# Design review: a minibinder against a Natrialbaceae polyketide cyclase/dehydrase

The target is a polyketide cyclase/dehydrase from Natrialbaceae, possibly a single domain of the protein.

Target sequence: MIAAAPDDAWEVLVDTTRWPTWSPVIFGVDATDRYVRTGTSGRVRAPGVWLPFTVTDCRERSWTWRVAELPGATHRVDELGTGRCRVVFELPPASVGAAPVCLEALERIDAVLEDSEST

Starting design, a 93-residue minibinder: EIEYELDFIKFTKDGDDYTLKAVVDKDGKVTLKAVDEDGDDVTSDFEEVKYDGKNYTPFGIIELENGKEIHILALRDKDTGNSSSILELILDN

The predicted pose of the binder on its target:
């Protein structure tokens, strides 16, 4: 049984103020919108540097960005029914090197969602 | 011909350990492959599955400390090398 509803998982992904809580490499966010939508842009603070980003596409429970002018991950929530969901990170070929970071991020997202359920 | 290989992910399938590698050729094309404990390329041993008009290779899992799993699979373009693989990492919560 999923510990959180699909909408709860989506909120974790789409709220730019929450990115530092689940991304091991994002320590701050300056964005044009709090909640991601197509065209949201700004910069994220990584170790030692600010990186520009643009959200290139945002759909119901899926958003994709470019970071430092490279194609970035797609962040998606799939509903499985009965309150179950999957959190999916898709990495294009240019960004497969980020896979270890995305694995840690998924682990942290799981922890955030479990914490929300247990209050 | 091969410009470099990058070891990214260790995963498990059917109790056996593998390494997922990204291989970059001289033209900058990225290909994903699975390598076993002996260093052999065993990518062809992984079955492709068609779903929604796309070809996927489900490689295996990474087990988290709490017992949950992250599934690792690649989406392959059946006709070309350019952007031919998208790596999907799936937390089934």
């Amino acid at each position: 049984m999923i510990a959180a509803a699909p909408d709860d998982a989506w909120e974790v992904l789409v709220d730019t103020t929450r990115w530092p809580t689940w991304s091991p490499v994002i320590f701050g966010v300056d964005a044009t919108d709090r909640y991601v939508r197509t065209g949201t842009s700004g910069r994220v603070r990584a170790p030692g540097v600010w990186l520009p980003f643009t959200v290139t596409d945002c759909r119901e429970r899926s958003w994709t960005w470019r970071v430092a002018e490279l194609p970035g991950a797609t962040h998606r929530v799939d509903e499985l029914g009965t309150g179950r969901c999957r959190v999916v990170f898709e990495l294009p070929p240019a960004s497969v090197g980020a896979a270890p970071v995305c694995l840690e991020a998924l682990e942290r997202i799981d922890a955030v969602l479990e914490d929300s359920e247990s209050t | 011909e091969i410009e470099y290989e990058l070891d990214f992910i260790k995963f498990t399938k059917d109790g056996d350990d593998y390494t997922l590698k990204a291989v970059v050729d001289k033209d900058g094309k990225v290909t994903l492959k699975a390598v076993d404990e002996d260093g052999d390329d065993v990518t062809s041993d992984f079955e492709e599955v068609k779903y929604d008009g796309k070809n996927y290779t489900p490689f295996g899992i990474i087990e988290l400390e709490n017992g949950k799993e992250i599934h690792i699979l690649a989406l392959r373009d059946k006709d070309t090398g350019n952007s031919s693989s998208i790596l999907e990492l799936i937390l089934d919560n």

The binder's seventh strand pairs with a target strand: L87, L89, L91 and the terminal N93 make backbone hydrogen bonds to target L91, F89, V87 and C85, respectively. Alongside, I9, I62 and I70 cover a helical surface around target L103, while N66 and K68 engage the acidic target D110 and E114. Residues belong to the binder unless marked as the target's.

All structures and binding effects here, however plausible, are computed rather than measured. Each variant is built on and compared with the reference, the best design so far.

## The pairing strand and its surroundings

I90V shortens a side chain lying against target R86 and V88. Predicted affinity turns out about the same, and the starting design remains the reference. Valine touches the same residues, so the extra carbon seems dispensable.

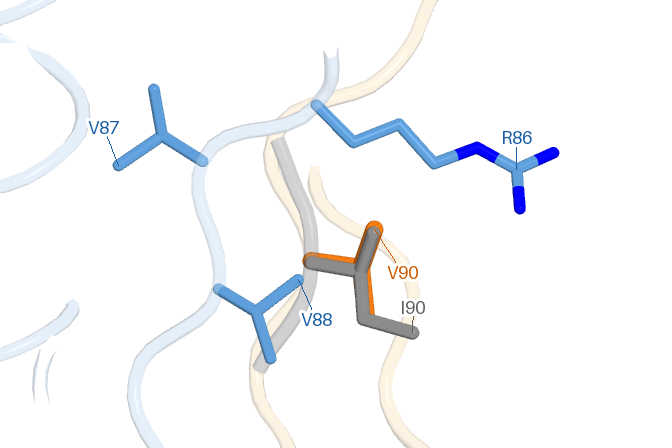
I90V beside target R86, V87 and V88, with the old side chain gray, the new one orange and target residues blue. Each close-up shows one of several predicted models, with close polar atoms joined by dashes; the text counts only contacts that most of the models share.

I86L reshapes a residue resting on target E90. With this swap, the binder is expected to hold the target much as before, so I86 stays. Leucine meets target P92 instead, apparently an even trade.

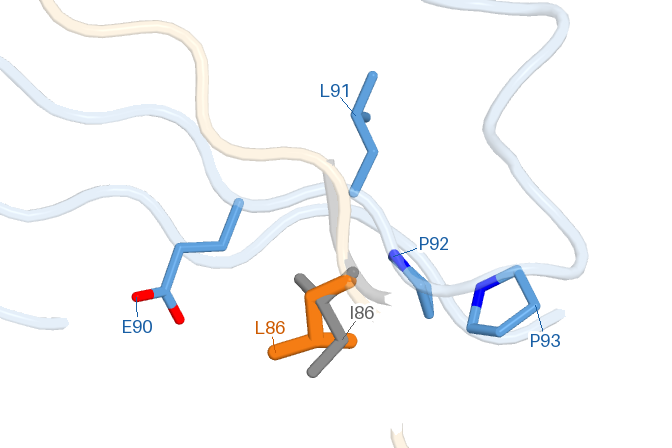
I86L near target E90, L91, P92 and P93.

L64Y/L87Q/E88Y alters the contact with target E107, a leucine paired with target L91, and an acid close to the like-charged target E90. Modelled binding is far weaker, and the variant is dropped. It cannot be placed reliably on the target. Lost hydrophobic packing at 87 may contribute, but no swap is isolated.

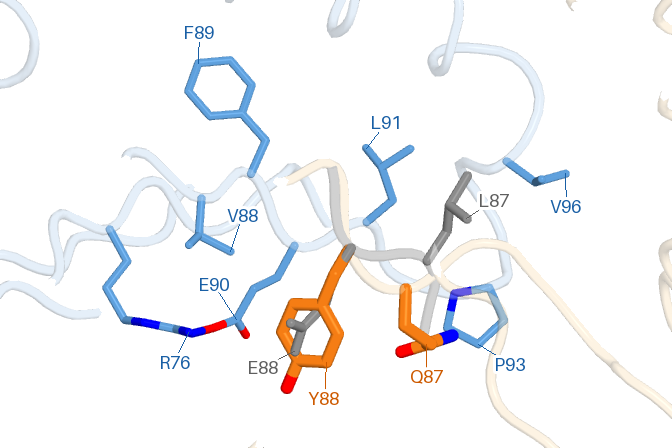
E88Y and L87Q with target V88, F89, E90 and L91.

S83R/L87V/N93E changes that same leucine, the serine against target P93, and the asparagine bonded to target C85. Computed affinity turns out far lower, and the reference stands. Again no dependable complex emerges, leaving no contacts to explain the loss.

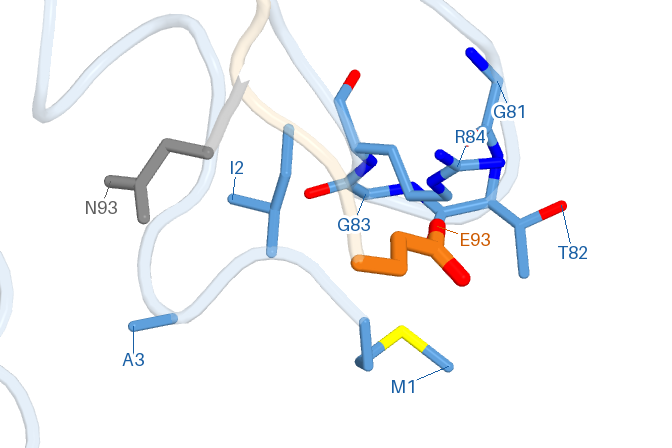
N93E, laid onto the earlier design's pose, near target M1, G83 and R84.

L91G removes the side chain that lies on target L106 and D110, where the backbone pairs with target V87. The binder is predicted to hold far more loosely, so leucine stays. Glycine only grazes target R84, and the strand slips: S85 pairs with target L91, and L87 with target F89. Glycine's flexibility and missing side chain probably leave this end unanchored.

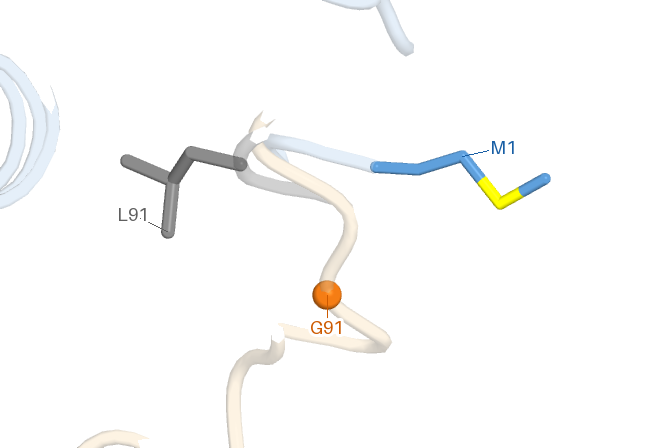
L91G near target M1, with the old binder laid onto the new pose.

## The helix-facing sheet and the strand edge

F8L replaces the first-strand ring that sits on target P100. Predicted binding is stronger, and this variant becomes the reference. Leucine touches target V96, L64 reaches target D110, and I86 leaves target E90 for target P93 and a backbone bond to target L91. L89 loses target A99. The smaller side chain may let the sheet settle more comfortably.

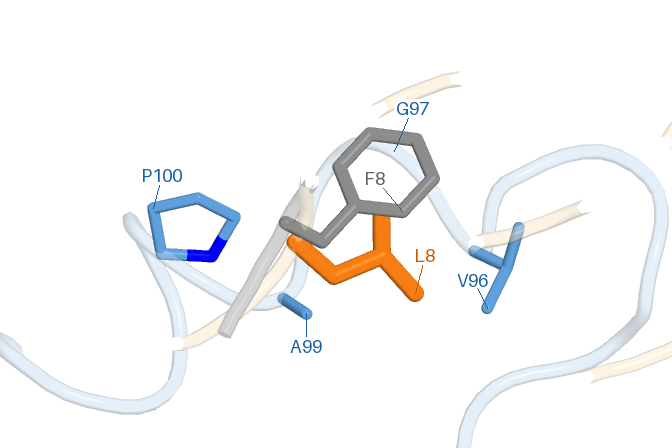
F8L among target V96, G97, A99 and P100.

D92M removes the charge from a residue leaning on target R86. Modelled affinity is essentially unchanged, and the swap is not kept. Methionine leans on the same arginine, suggesting that charge here matters little in this arrangement.

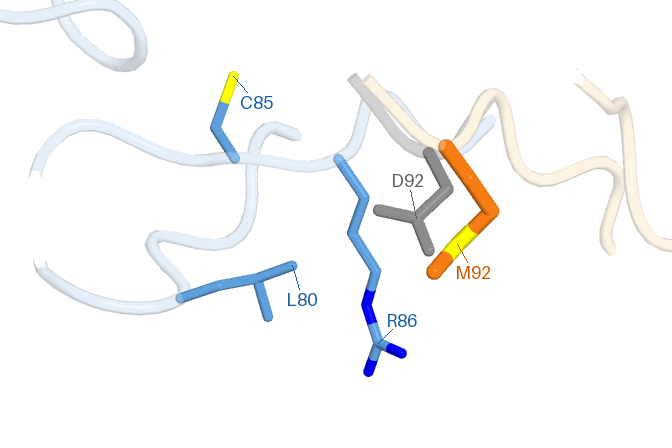
D92M beside target L80, C85 and R86.

L8D/L87T/E88D changes the leucine on target V96, the leucine on target L91 and V96, and the acid beside target V88 and E90. The binder is expected to hold far more loosely, and the variant is set aside. No trustworthy placement results. Making hydrophobic contacts polar is a plausible cause, though the swaps cannot be separated.

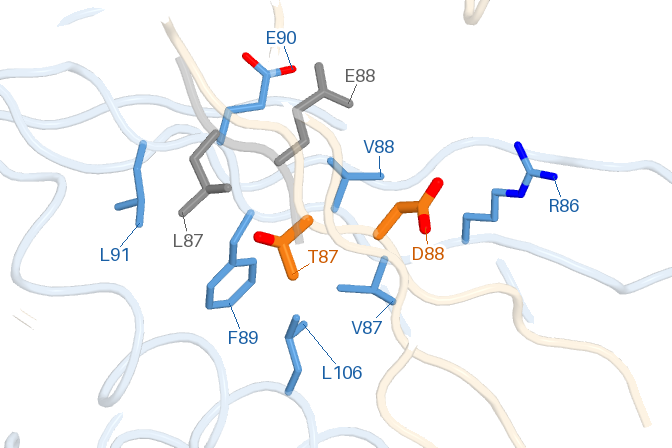
L87T and E88D, laid onto the earlier design's pose, near target V88, E90 and L91.

L64I moves the branch point of a side chain touching target E107 and D110. Computed binding is about the same, so L64 stays. Isoleucine keeps those contacts, but the binder shifts: S85 replaces I86 as backbone partner of target L91, and N66 loses its bond to target D110. The gains and losses appear to cancel.

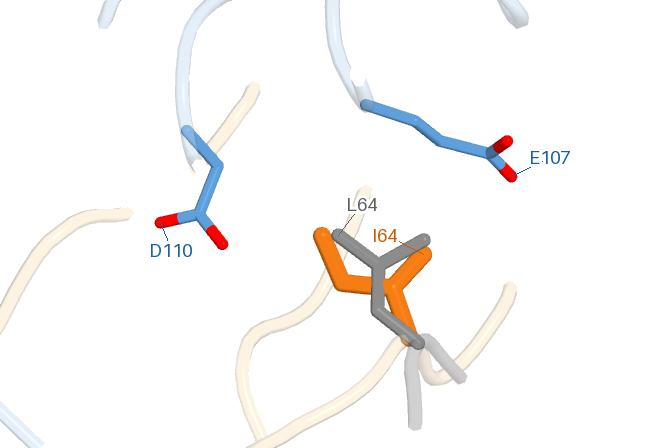
L64I against target E107 and D110.

## The C-terminal end and the acidic patch

L91Q puts an amide where leucine contacts target V87, L106 and D110. Predicted affinity turns out far higher, and F8L/L91Q becomes the reference. The strand now sits two residues from its starting register, with S85 paired to target L91 and Q91 to target C85. Glutamine rests against target C85 and L113 and hydrogen-bonds to target D110. Glycine produces a similar slip with the opposite outcome, so the benefit probably depends on a side chain that secures the new position.

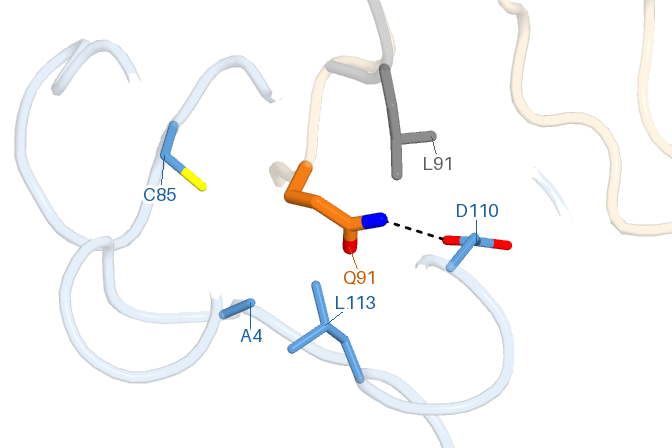
L91Q with target C85, D110 and L113, the old binder laid onto the new pose.

I90Q introduces a polar group where isoleucine now lies on target L80 and R86. The binder is modelled to bind about as before, and the reference holds. Glutamine retains only target L80, suggesting that this site does not require a hydrophobic residue.

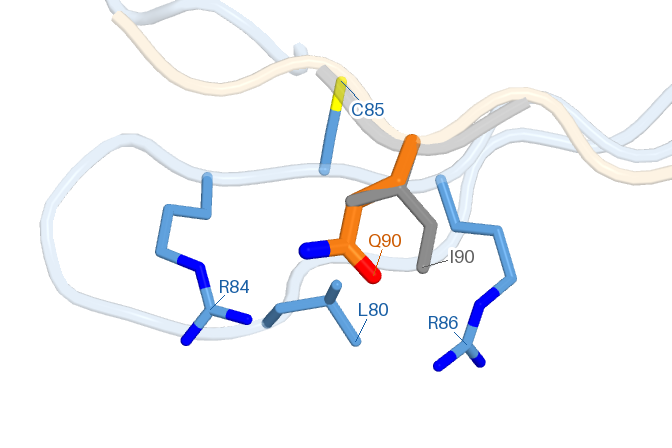
I90Q near target L80, R84 and R86.

L8S/K68G/S84K alters the leucine on target V96, the lysine bridging target D110 and E114, and the serine against target E90. Predicted binding is far weaker, and none of the swaps is kept. K84 gains a salt bridge to target E90 and touches target P93, but S8 and G68 scarcely reach the target. The lost packing and salt bridges likely outweigh that gain.

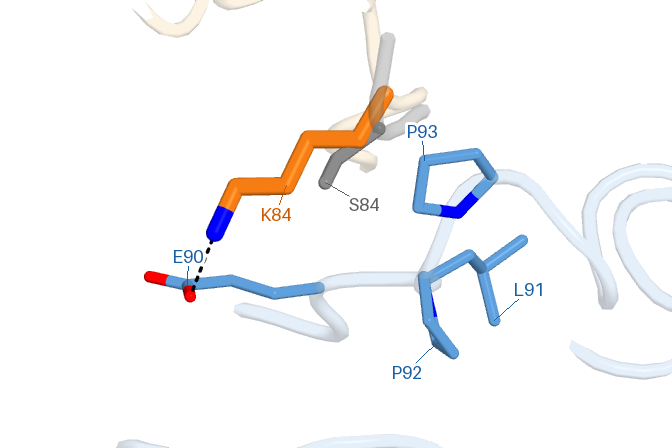
S84K beside target E90, L91, P92 and P93.

N93V changes the terminal residue, which only brushes target M1, I2 and A3. Computed affinity turns out lower, so N93 stays. Valine skims target A3, A5, G83 and E117, while L8 picks up target A99. These contacts do not explain the decline.

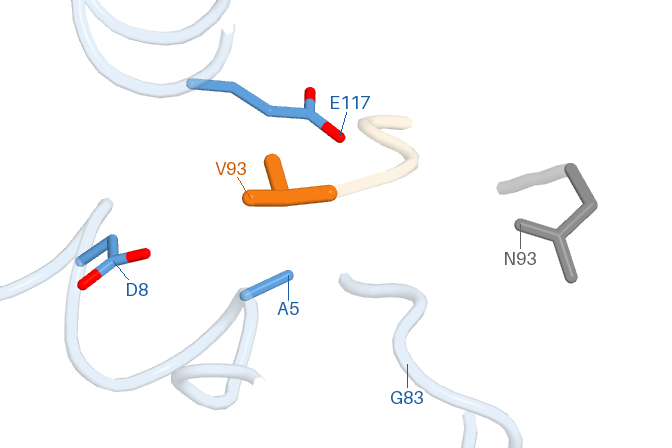
N93V near target A5, G83 and E117, with the old binder laid onto the new pose.

## Both faces of the pairing strand

E1D/S85L/I90D changes a terminus with no steady contact, the serine paired with target L91 and touching target V96, and the isoleucine on target L80 and R86. The binder is predicted to hold more tightly, and all three swaps enter the reference. L85 keeps the backbone bond and lays its side chain on target L91, while D90 forms a salt bridge with target R86. L87 moves from target L103 to target L106. Either the packing or the charge pairing could account for the gain, since neither swap is tested alone.

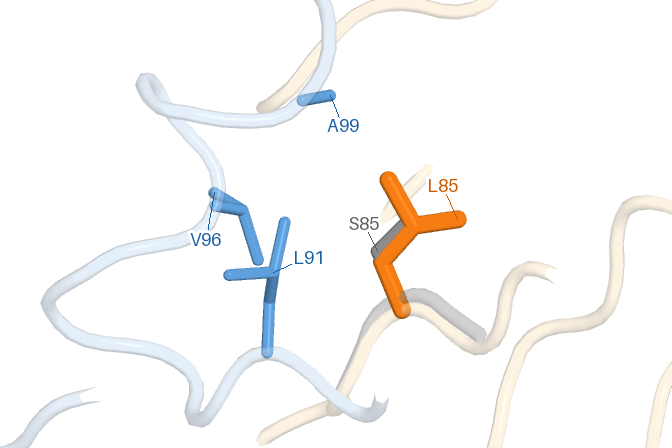
S85L with target L91, V96 and A99.

L8N/S83V/L89Y replaces the leucine on target V96, a serine grazing target P93 and V96, and the leucine that pairs with target V87 and touches target D110. Modelled binding is weaker, and the reference stands. N8 meets target P100, V83 remains peripheral, and Y89 hydrogen-bonds to target D110. However, N66 loses its bond to target E114, N93 loses its bond to target G83, and E65 approaches the like-charged target E107. Any of these changes might contribute.

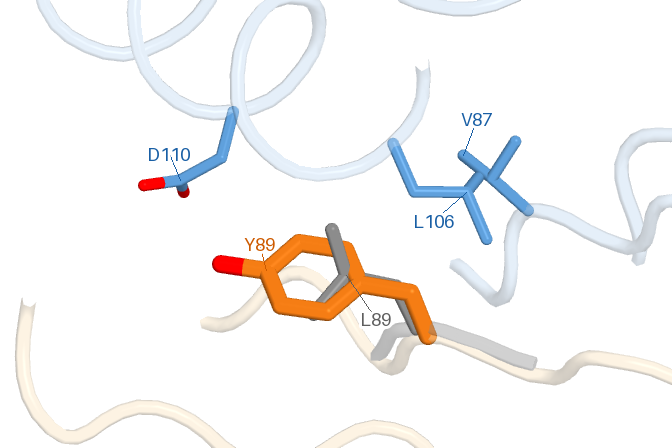
L89Y beside target V87, L106 and D110.

N93H changes the terminal asparagine, now backbone-bonded to target G83. Expected affinity is about unchanged, and the swap is not carried forward. Histidine makes the same contacts, consistent with an interaction made mainly by the backbone.

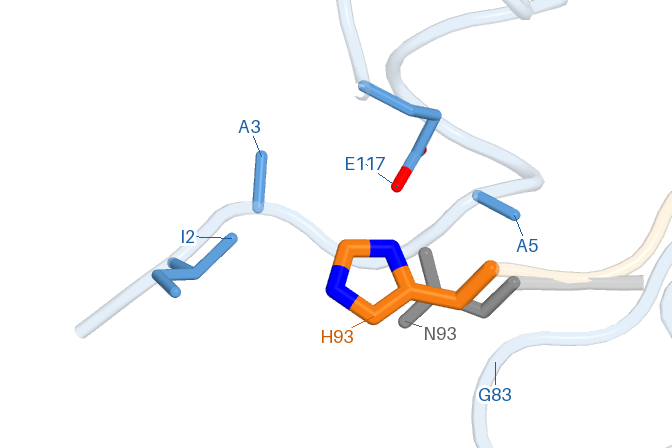
N93H near target A3, A5, G83 and E117.

L89F puts a ring in place of the leucine paired with target V87 and lying on target D110. The binder is predicted to bind much as before, so L89 stays. Phenylalanine adds contact with target L106, but hydrogen bonds from N66 and Q91 to the acidic patch disappear. Extra packing seems to be offset by lost polar contacts.

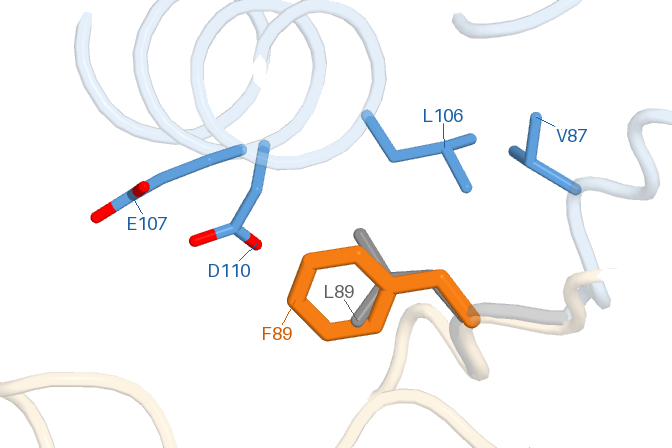
L89F among target V87, L106, E107 and D110.

## The interface as a whole

The best design is E1D/F8L/S85L/I90D/L91Q, predicted to bind far more strongly than the start.

Final sequence: DIEYELDLIKFTKDGDDYTLKAVVDKDGKVTLKAVDEDGDDVTSDFEEVKYDGKNYTPFGIIELENGKEIHILALRDKDTGNSSLILELDQDN

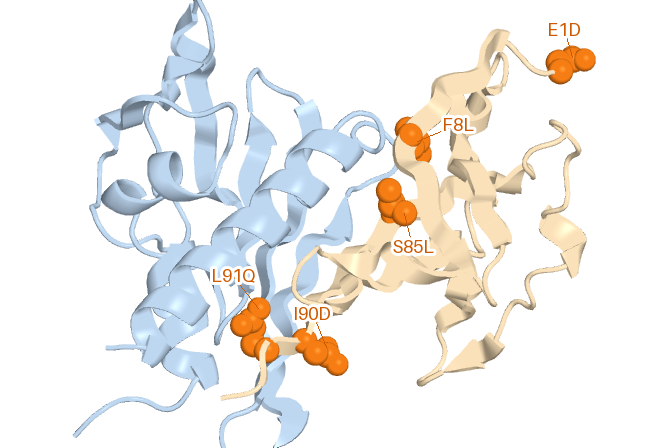
The whole final complex, with the target pale blue, the binder pale orange and side chains that differ from the start as orange spheres.

The predictions favor an edge strand whose positions 85, 87, 89, 91 and 93 pair with target L91, F89, V87, C85 and G83. Leucines suit the first three, and glutamine at 91, the clearest single gain, combines packing with a hydrogen bond to target D110. On the opposite face, acids at 88, 90 and 92 complement target R86 and R84, although their individual value is unproven. Over the helix, the favored design places hydrophobic L8, I9, I62 and I70 along the surface from target V96 to target L106, with N66 and a positive K68 meeting target D110 and E114.

The predictions argue against glycine at 91 and valine at 93, and show no benefit from a ring at 89. Less certainly, because these swaps occur only in combinations, they discourage polar residues at 8, smaller or polar residues at 87, and removal of the lysine at 68.